User: A tryptophan sits on a strand of my target, an FHA domain-containing protein from Chitinophaga. How does my 64-residue minibinder meet it?

Target: MEKIATPIGIRLTNKVTNRYFELKFFNAAHFGREKMGKSIFNDNSISRNHCMIKLIKDDYWVVDVGSTYGTFVEVDGEDIACTSLVQLQNGGTLKLATIPFLVEYIY

Starting binder: MIRLAAIKKLPNGKIYLEIIVNGKRYEFTLTKDEVDSVPDIEDPEVKKFLKTELENADEYFKDL

The two are predicted to dock like this:
């Protein structure tokens, strides 16, 4: 069987510090400094409630929820601002403010 | 080969979409009924994809 299983969560690895945060969740969850904790960031540019990540079909999608400095997804070397709902690819890059995170789907 | 990369409902009722077609990014702002009226959409697979996504667009906006 070659189809991809439905993911059960997401892992975000800070590409600068290599620290990571994992969350297993159903449907949707908010992400930001409050949930992810101080240990994953060394600065306050990430809002307490920064973005929401939602599972639609078998892919995660992100939208900014009023962060101070924005939420971005990198596609082919260019940032897409998450003022719209933007797909997070497994292995892709999510930026909370200027901080890049490796995105990994948990199965 | 075709995937939806971004989607947003605009205040004027149109849907903003970004799609990736064979690694290239394309942007559209339209309704379902406008897909056949856009002169730059020549590929029938792209037309079908856009119509399908626009028909089901409300799935993306639930609980937002």
């Amino acid at each position: 069987m070659e189809k991809i299983a439905t993911p059960i969560g997401i892992r975000l690895t800070n590409k600068v510090t290599n620290r990571y945060f994992e969350l297993k969740f159903f449907n949707a969850a908010h992400f930001g400094r409050e949930k992810m904790g101080k240990s994953i960031f060394n600065d306050n540019s990430i809002s307490r409630n920064h973005c929401m990540i939602k599972l639609i079909k078998d892919d995660y999608w992100v939208v900014d929820v009023g962060s101070t400095y924005g939420t971005f997804v990198e596609v082919d070397g260019e940032d897409i601002a998450c003022t719209s709902l933007v797909q997070l690819q497994n292995g892709g890059t999510l930026k909370l403010a200027t901080i890049p995170f490796l995105v990994e789907y948990i199965y | 080969m075709i995937r939806l990369a971004a989607i947003k409902k605009l205040p004027n009722g149109k849907i903003y979409l970004e799609i990736i077609v064979n690694g290239k990014r394309y942007e559209f702002t339209l309704t379902k009924d406008e897909v056949d009226s856009v002169p730059d959409i020549e590929d029938p697979e792209v037309k079908k994809f856009l119509k399908t996504e626009l028909e089901n667009a409300d799935e993306y906006f639930k609980d937002l």

Reply: Binder L4 and Y60 rest against that tryptophan, W61, while binder A5 and I7 form backbone hydrogen bonds with target Q87 and L85. All structures and outcomes here are computed, not measured.

User: Binder L4 touches target W61, and Y60 touches target I56 and W61. Is L4Q+Y60R worth synthesizing?

Reply: No, it is predicted to bind far worse, with no reliable pose. Polar side chains probably suit this hydrophobic patch poorly.

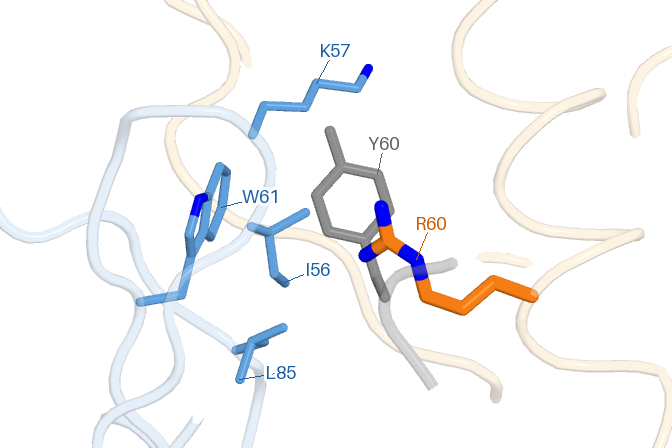
Y60R laid onto the earlier pose near target I56 and W61, with the old side chain gray, the new orange and target residues blue. Throughout, dashed lines are the polar contacts of just the one model drawn; the discussion ignores those that don't recur across predictions.

User: Binder L4 meets target W61, and L64 meets target M52. What does L4W+L64M do to affinity?

Reply: It lowers predicted affinity and leaves the placement uncertain. Both positions stay hydrophobic, so shape may matter, but neither substitution can be blamed alone.

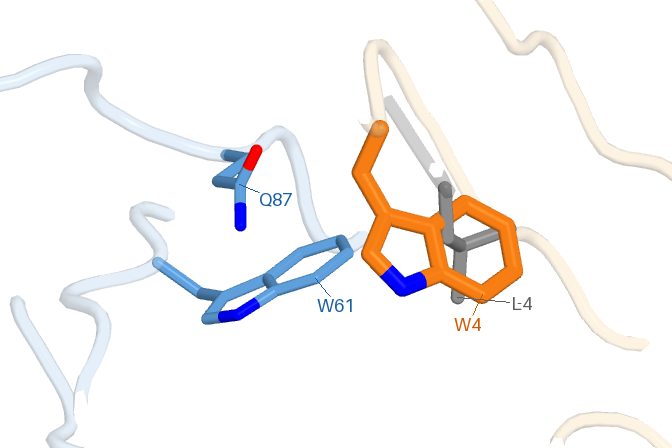
L4W beside target W61 and Q87.

User: Binder I7 pairs with and lies against target L85; K62's backbone hydrogen-bonds to target K54. Is I7T+K62R predicted to improve on the running best?

Reply: No, it is a predicted step backward, with contacts unresolved. Threonine, smaller and more polar, may cover target L85 less well.

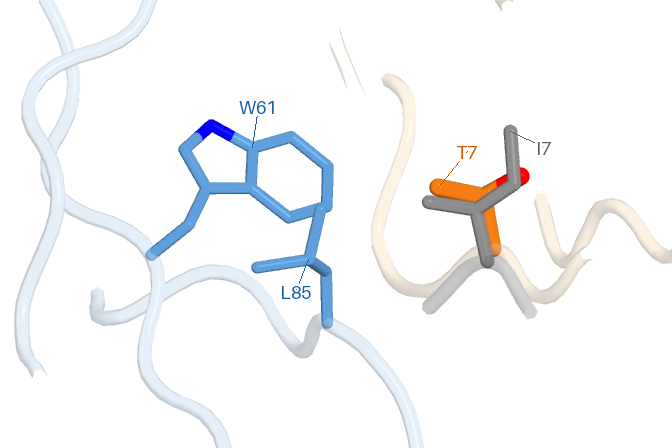
I7T near target W61 and L85.

User: Binder A5 pairs with target Q87, and E59 grazes target K54 and I56. Is A5Y+E59D bad news?

Reply: Yes, predicted binding suffers, and no clear pose emerges. Tyrosine may crowd the paired strands, though the shorter aspartate could contribute.

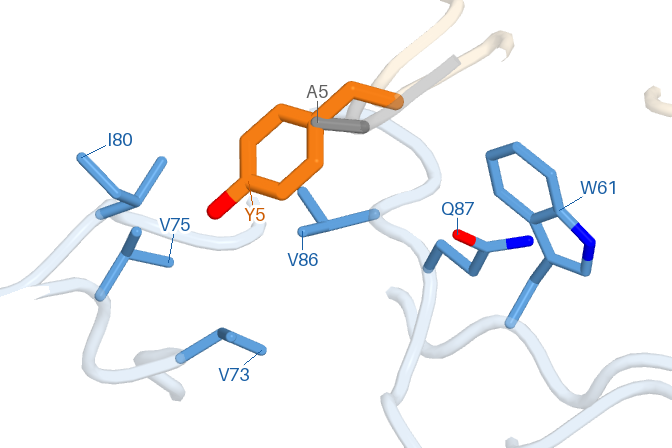
A5Y among target V75, V86 and Q87.

User: Binder R25 salt-bridges target E78 and touches target I80; K62's backbone bonds to target K54. True or false: R25Y+K62L weakens predicted binding.

Reply: True, greatly. The binder has no dependable placement, plausibly because tyrosine lacks the positive charge that complements target E78.

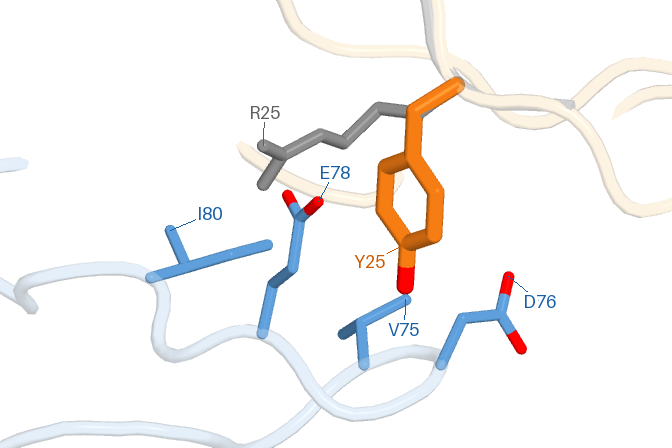
R25Y laid onto the earlier pose near target E78 and I80.

User: What would you expect from R25K+S37E+Y60L? Binder R25 meets target E78 and I80, S37 has no steady partner, and Y60 meets target I56 and W61.

Reply: Expect much weaker binding, with the pose in doubt. Lysine may miss arginine's hydrogen-bonding geometry, or leucine the breadth of tyrosine's ring.

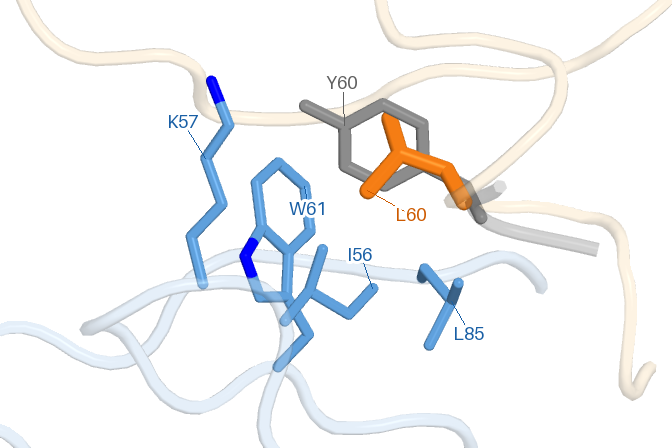
Y60L near target I56, W61 and L85.

User: Binder R3 hydrogen-bonds to target Q87 and Q89, K8 touches target T83 and S84, and E18 touches target I80. Is R3K+K8N+E18D worth making?

Reply: No, it is predicted to bind worse, and its contacts are uncertain. Each side chain shortens and may fall short of its partners.

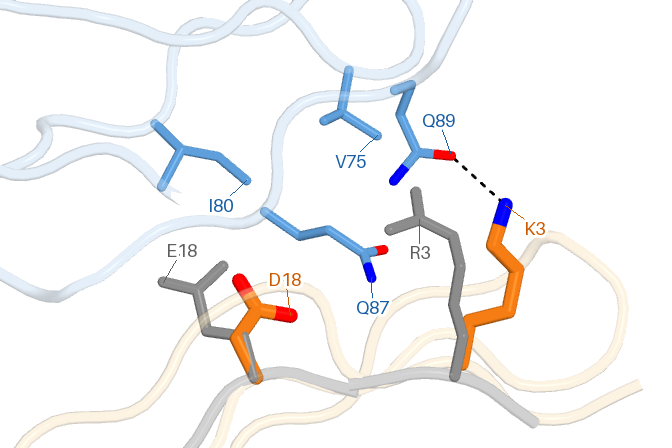
R3K and E18D with target I80, Q87 and Q89.

User: Binder K8 lies against target T83 and S84; Y26, on the third strand, has no steady contact. What does K8R+Y26I do to affinity?

Reply: It raises predicted affinity, making this the running best. Binder R8 touches target S84 and I26 has no steady partner, so the contacts don't explain the gain.

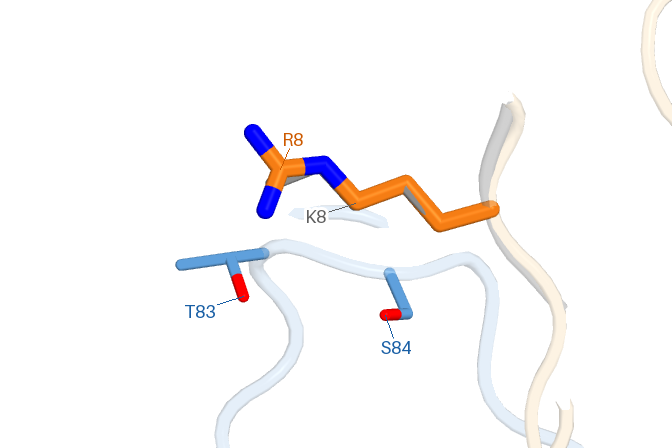
K8R beside target T83 and S84.

User: Binder A5 pairs with target Q87, loop residue N12 has no lasting contact, and E18 now grazes target I80. Is A5V+N12D+E18M an improvement?

Reply: Yes, a predicted improvement, and all three carry forward. Binder V5 keeps the backbone bond and adds target V75, while M18 settles against target I80, which binder R25 leaves. Binder D12 gains no partner. Better hydrophobic coverage is the likely reason, though no substitution is isolated.

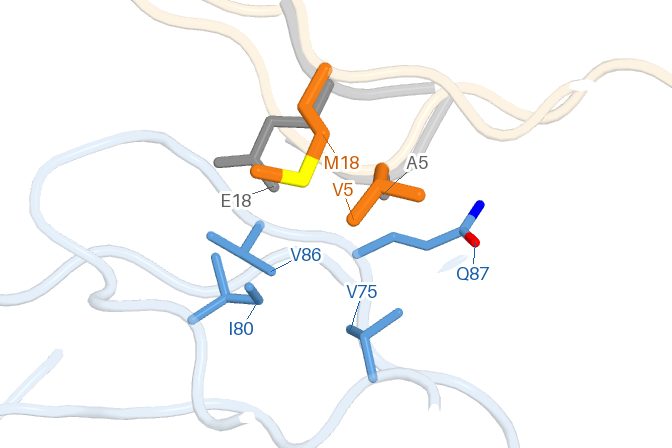
A5V and E18M with target V75, I80 and Q87.

User: Binder V5 meets target V75 and Q87, and F61 brushes target K54. Is V5W+F61D bad news?

Reply: Yes, predicted binding suffers badly, with no trustworthy pose. Tryptophan may be too bulky here, like tyrosine earlier, and aspartate could unsettle the binder's second helix.

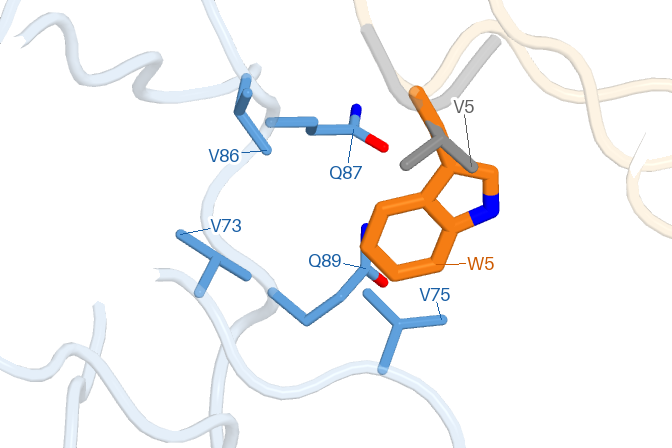
V5W among target V73, V75 and Q87.

User: Binder L4 touches target W61, and E59 now leans on target I56. True or false: L4W+E59Y weakens predicted binding.

Reply: False; it is predicted to bind about as well, and the running best stays. Both positions keep their partners, and binder W4 adds target Q87. Binder R3 trades its hydrogen bond to Q87 for a salt bridge with target D76, while binder V5 and I7 gain target I80 and W61. Tryptophan seems tolerable here, so the earlier setback may reflect L64M or the different background.

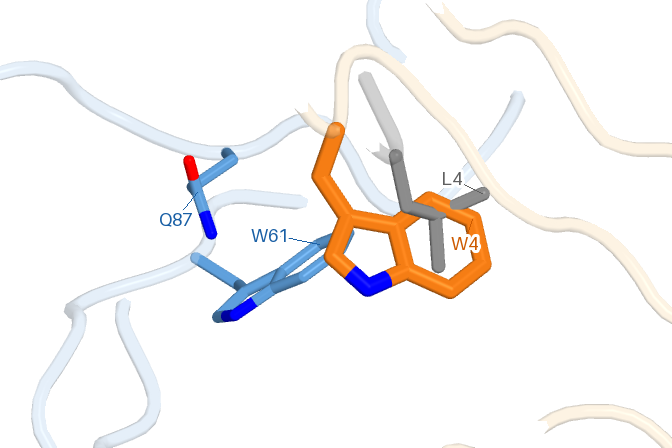
L4W beside target W61 and Q87.

User: Binder V5 meets target V75 and Q87, R8 target S84, and M18 target I80. What would you expect from V5A+R8K+M18E?

Reply: Expect much weaker binding. Binder A5 keeps its backbone bond but loses target V75, K8 retains target S84, and E18 only skims target I80, where binder R25 returns. Binder Y60 also loses target K54 and L85, and L64 loses target M52. Thinner hydrophobic packing probably contributes.

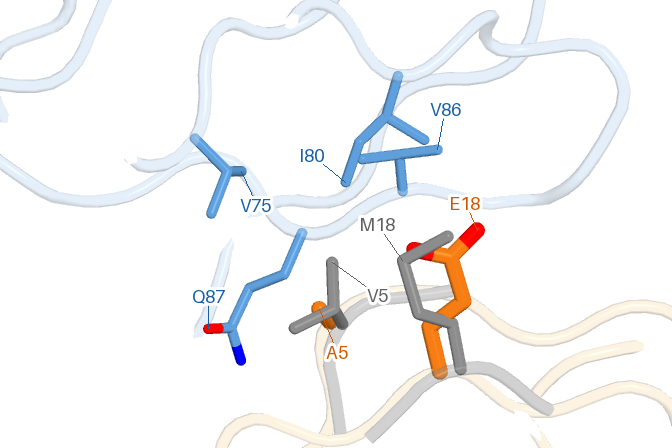
V5A and M18E with target V75, I80 and Q87.

User: Binder R3 meets target Q87 and Q89, I7 pairs with target L85, and Y60 contacts target K54, I56, W61 and L85. Is R3F+I7P+Y60F worth synthesizing?

Reply: No, predicted binding is far worse, and the pose is unresolved. Proline lacks the backbone NH used in strand pairing, a plausible cause, and both phenylalanines remove hydrogen-bonding groups.

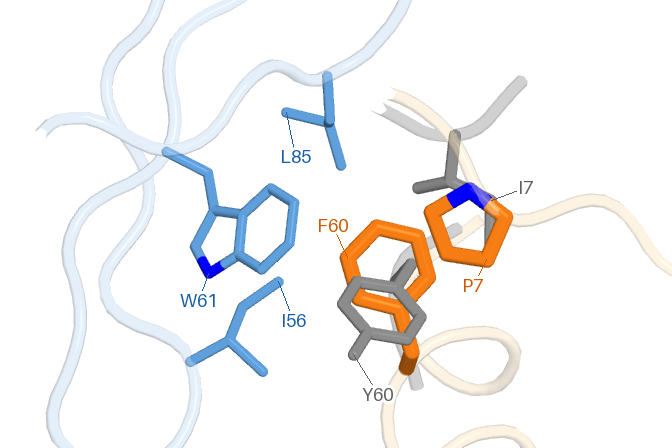
Y60F and I7P near target I56, W61 and L85.

User: Binder I7 pairs with target L85; R25 bonds to target E78 and the backbone of target V75. What does I7P+R25W do to affinity?

Reply: It lowers predicted affinity sharply, leaving no credible placement. Disrupted strand pairing, a lost salt bridge or both could be responsible.

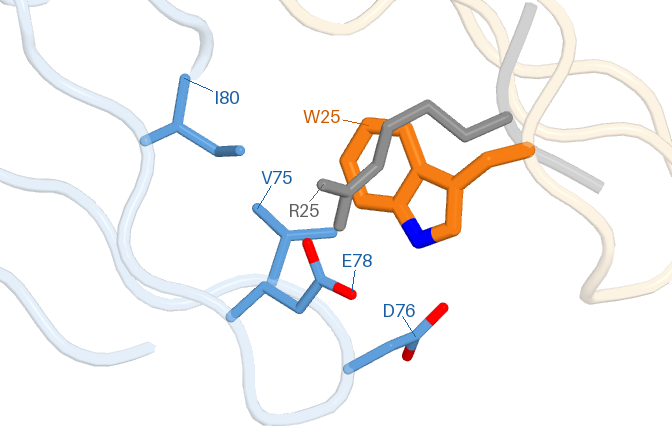
R25W near target V75, E78 and I80.

User: On the binder's second helix, E53 has no steady partner and F61 brushes target K54. Does E53V+F61L improve on the running best?

Reply: Yes, it is a predicted improvement, and both carry forward. Neither new residue steadily touches the target, but binder L64 moves from target M52 to L85. The benefit may be indirect, through how the helix and tail settle.

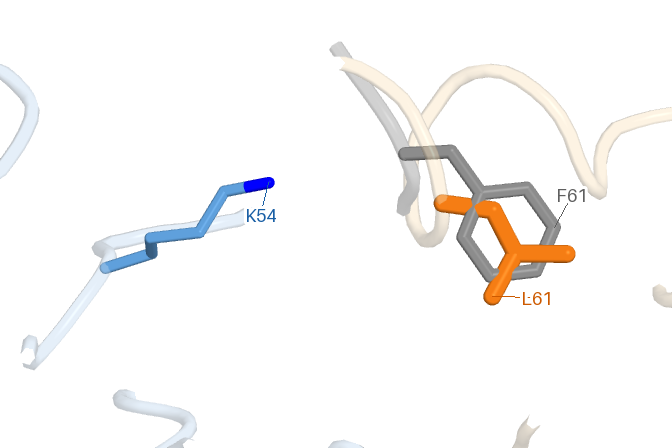
F61L with target K54.

User: Binder A6 grazes target S84, L85 and V86, and R25 salt-bridges target E78. Is A6I+R25Q bad news?

Reply: Yes, predicted binding suffers heavily, with no settled pose. Neutral glutamine cannot keep the salt bridge, and isoleucine may crowd the paired strands.

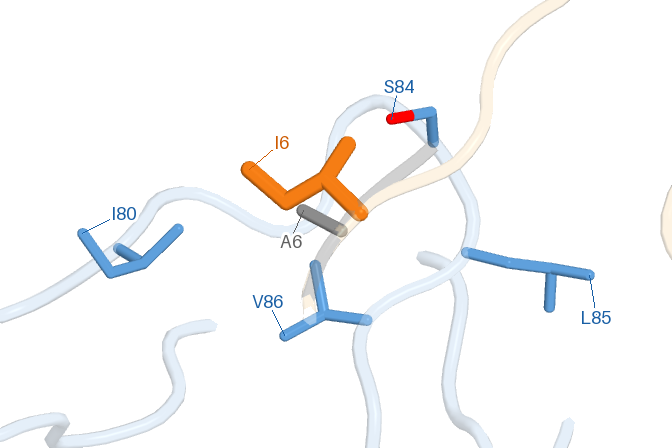
A6I near target S84, L85 and V86.

User: Which design comes out best, and what does this target want?

Reply: The best carries A5V+K8R+N12D+E18M+Y26I+E53V+F61L. Its interface is confidently modelled, and it is predicted to bind far better than the start.

Final binder: MIRLVAIRKLPDGKIYLMIIVNGKRIEFTLTKDEVDSVPDIEDPEVKKFLKTVLENADEYLKDL

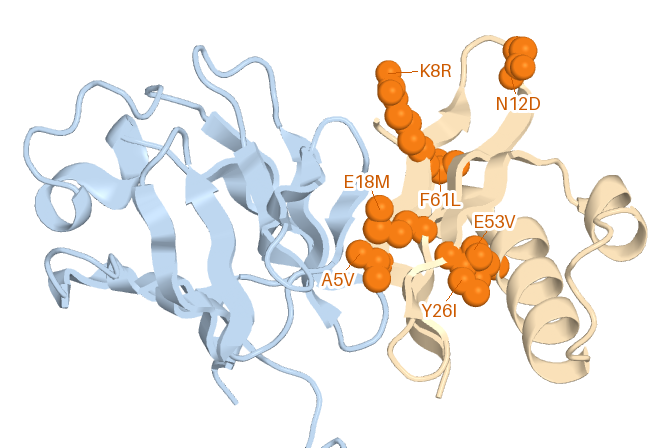
The final complex, with the target pale blue, the binder pale orange and side chains that differ from the start as orange spheres.

The predictions favor a binder strand paired with target Q87 and L85 through positions 5 and 7, carrying moderate hydrophobic side chains such as valine and isoleucine. Around it, they favor a hydrophobic residue at 4 and tyrosine at 60 against target W61, methionine at 18 on target I80, and arginine at 25 for target E78. Binder R3 meets target Q87 and Q89, R8 meets target S84, and the tail's K62 and L64 reach target K54 and L85.

They disfavor proline or threonine at binder position 7, large aromatics at 5, and replacing binder R25 or Y60, even conservatively. Every step combines substitutions, so each single-position preference remains an inference.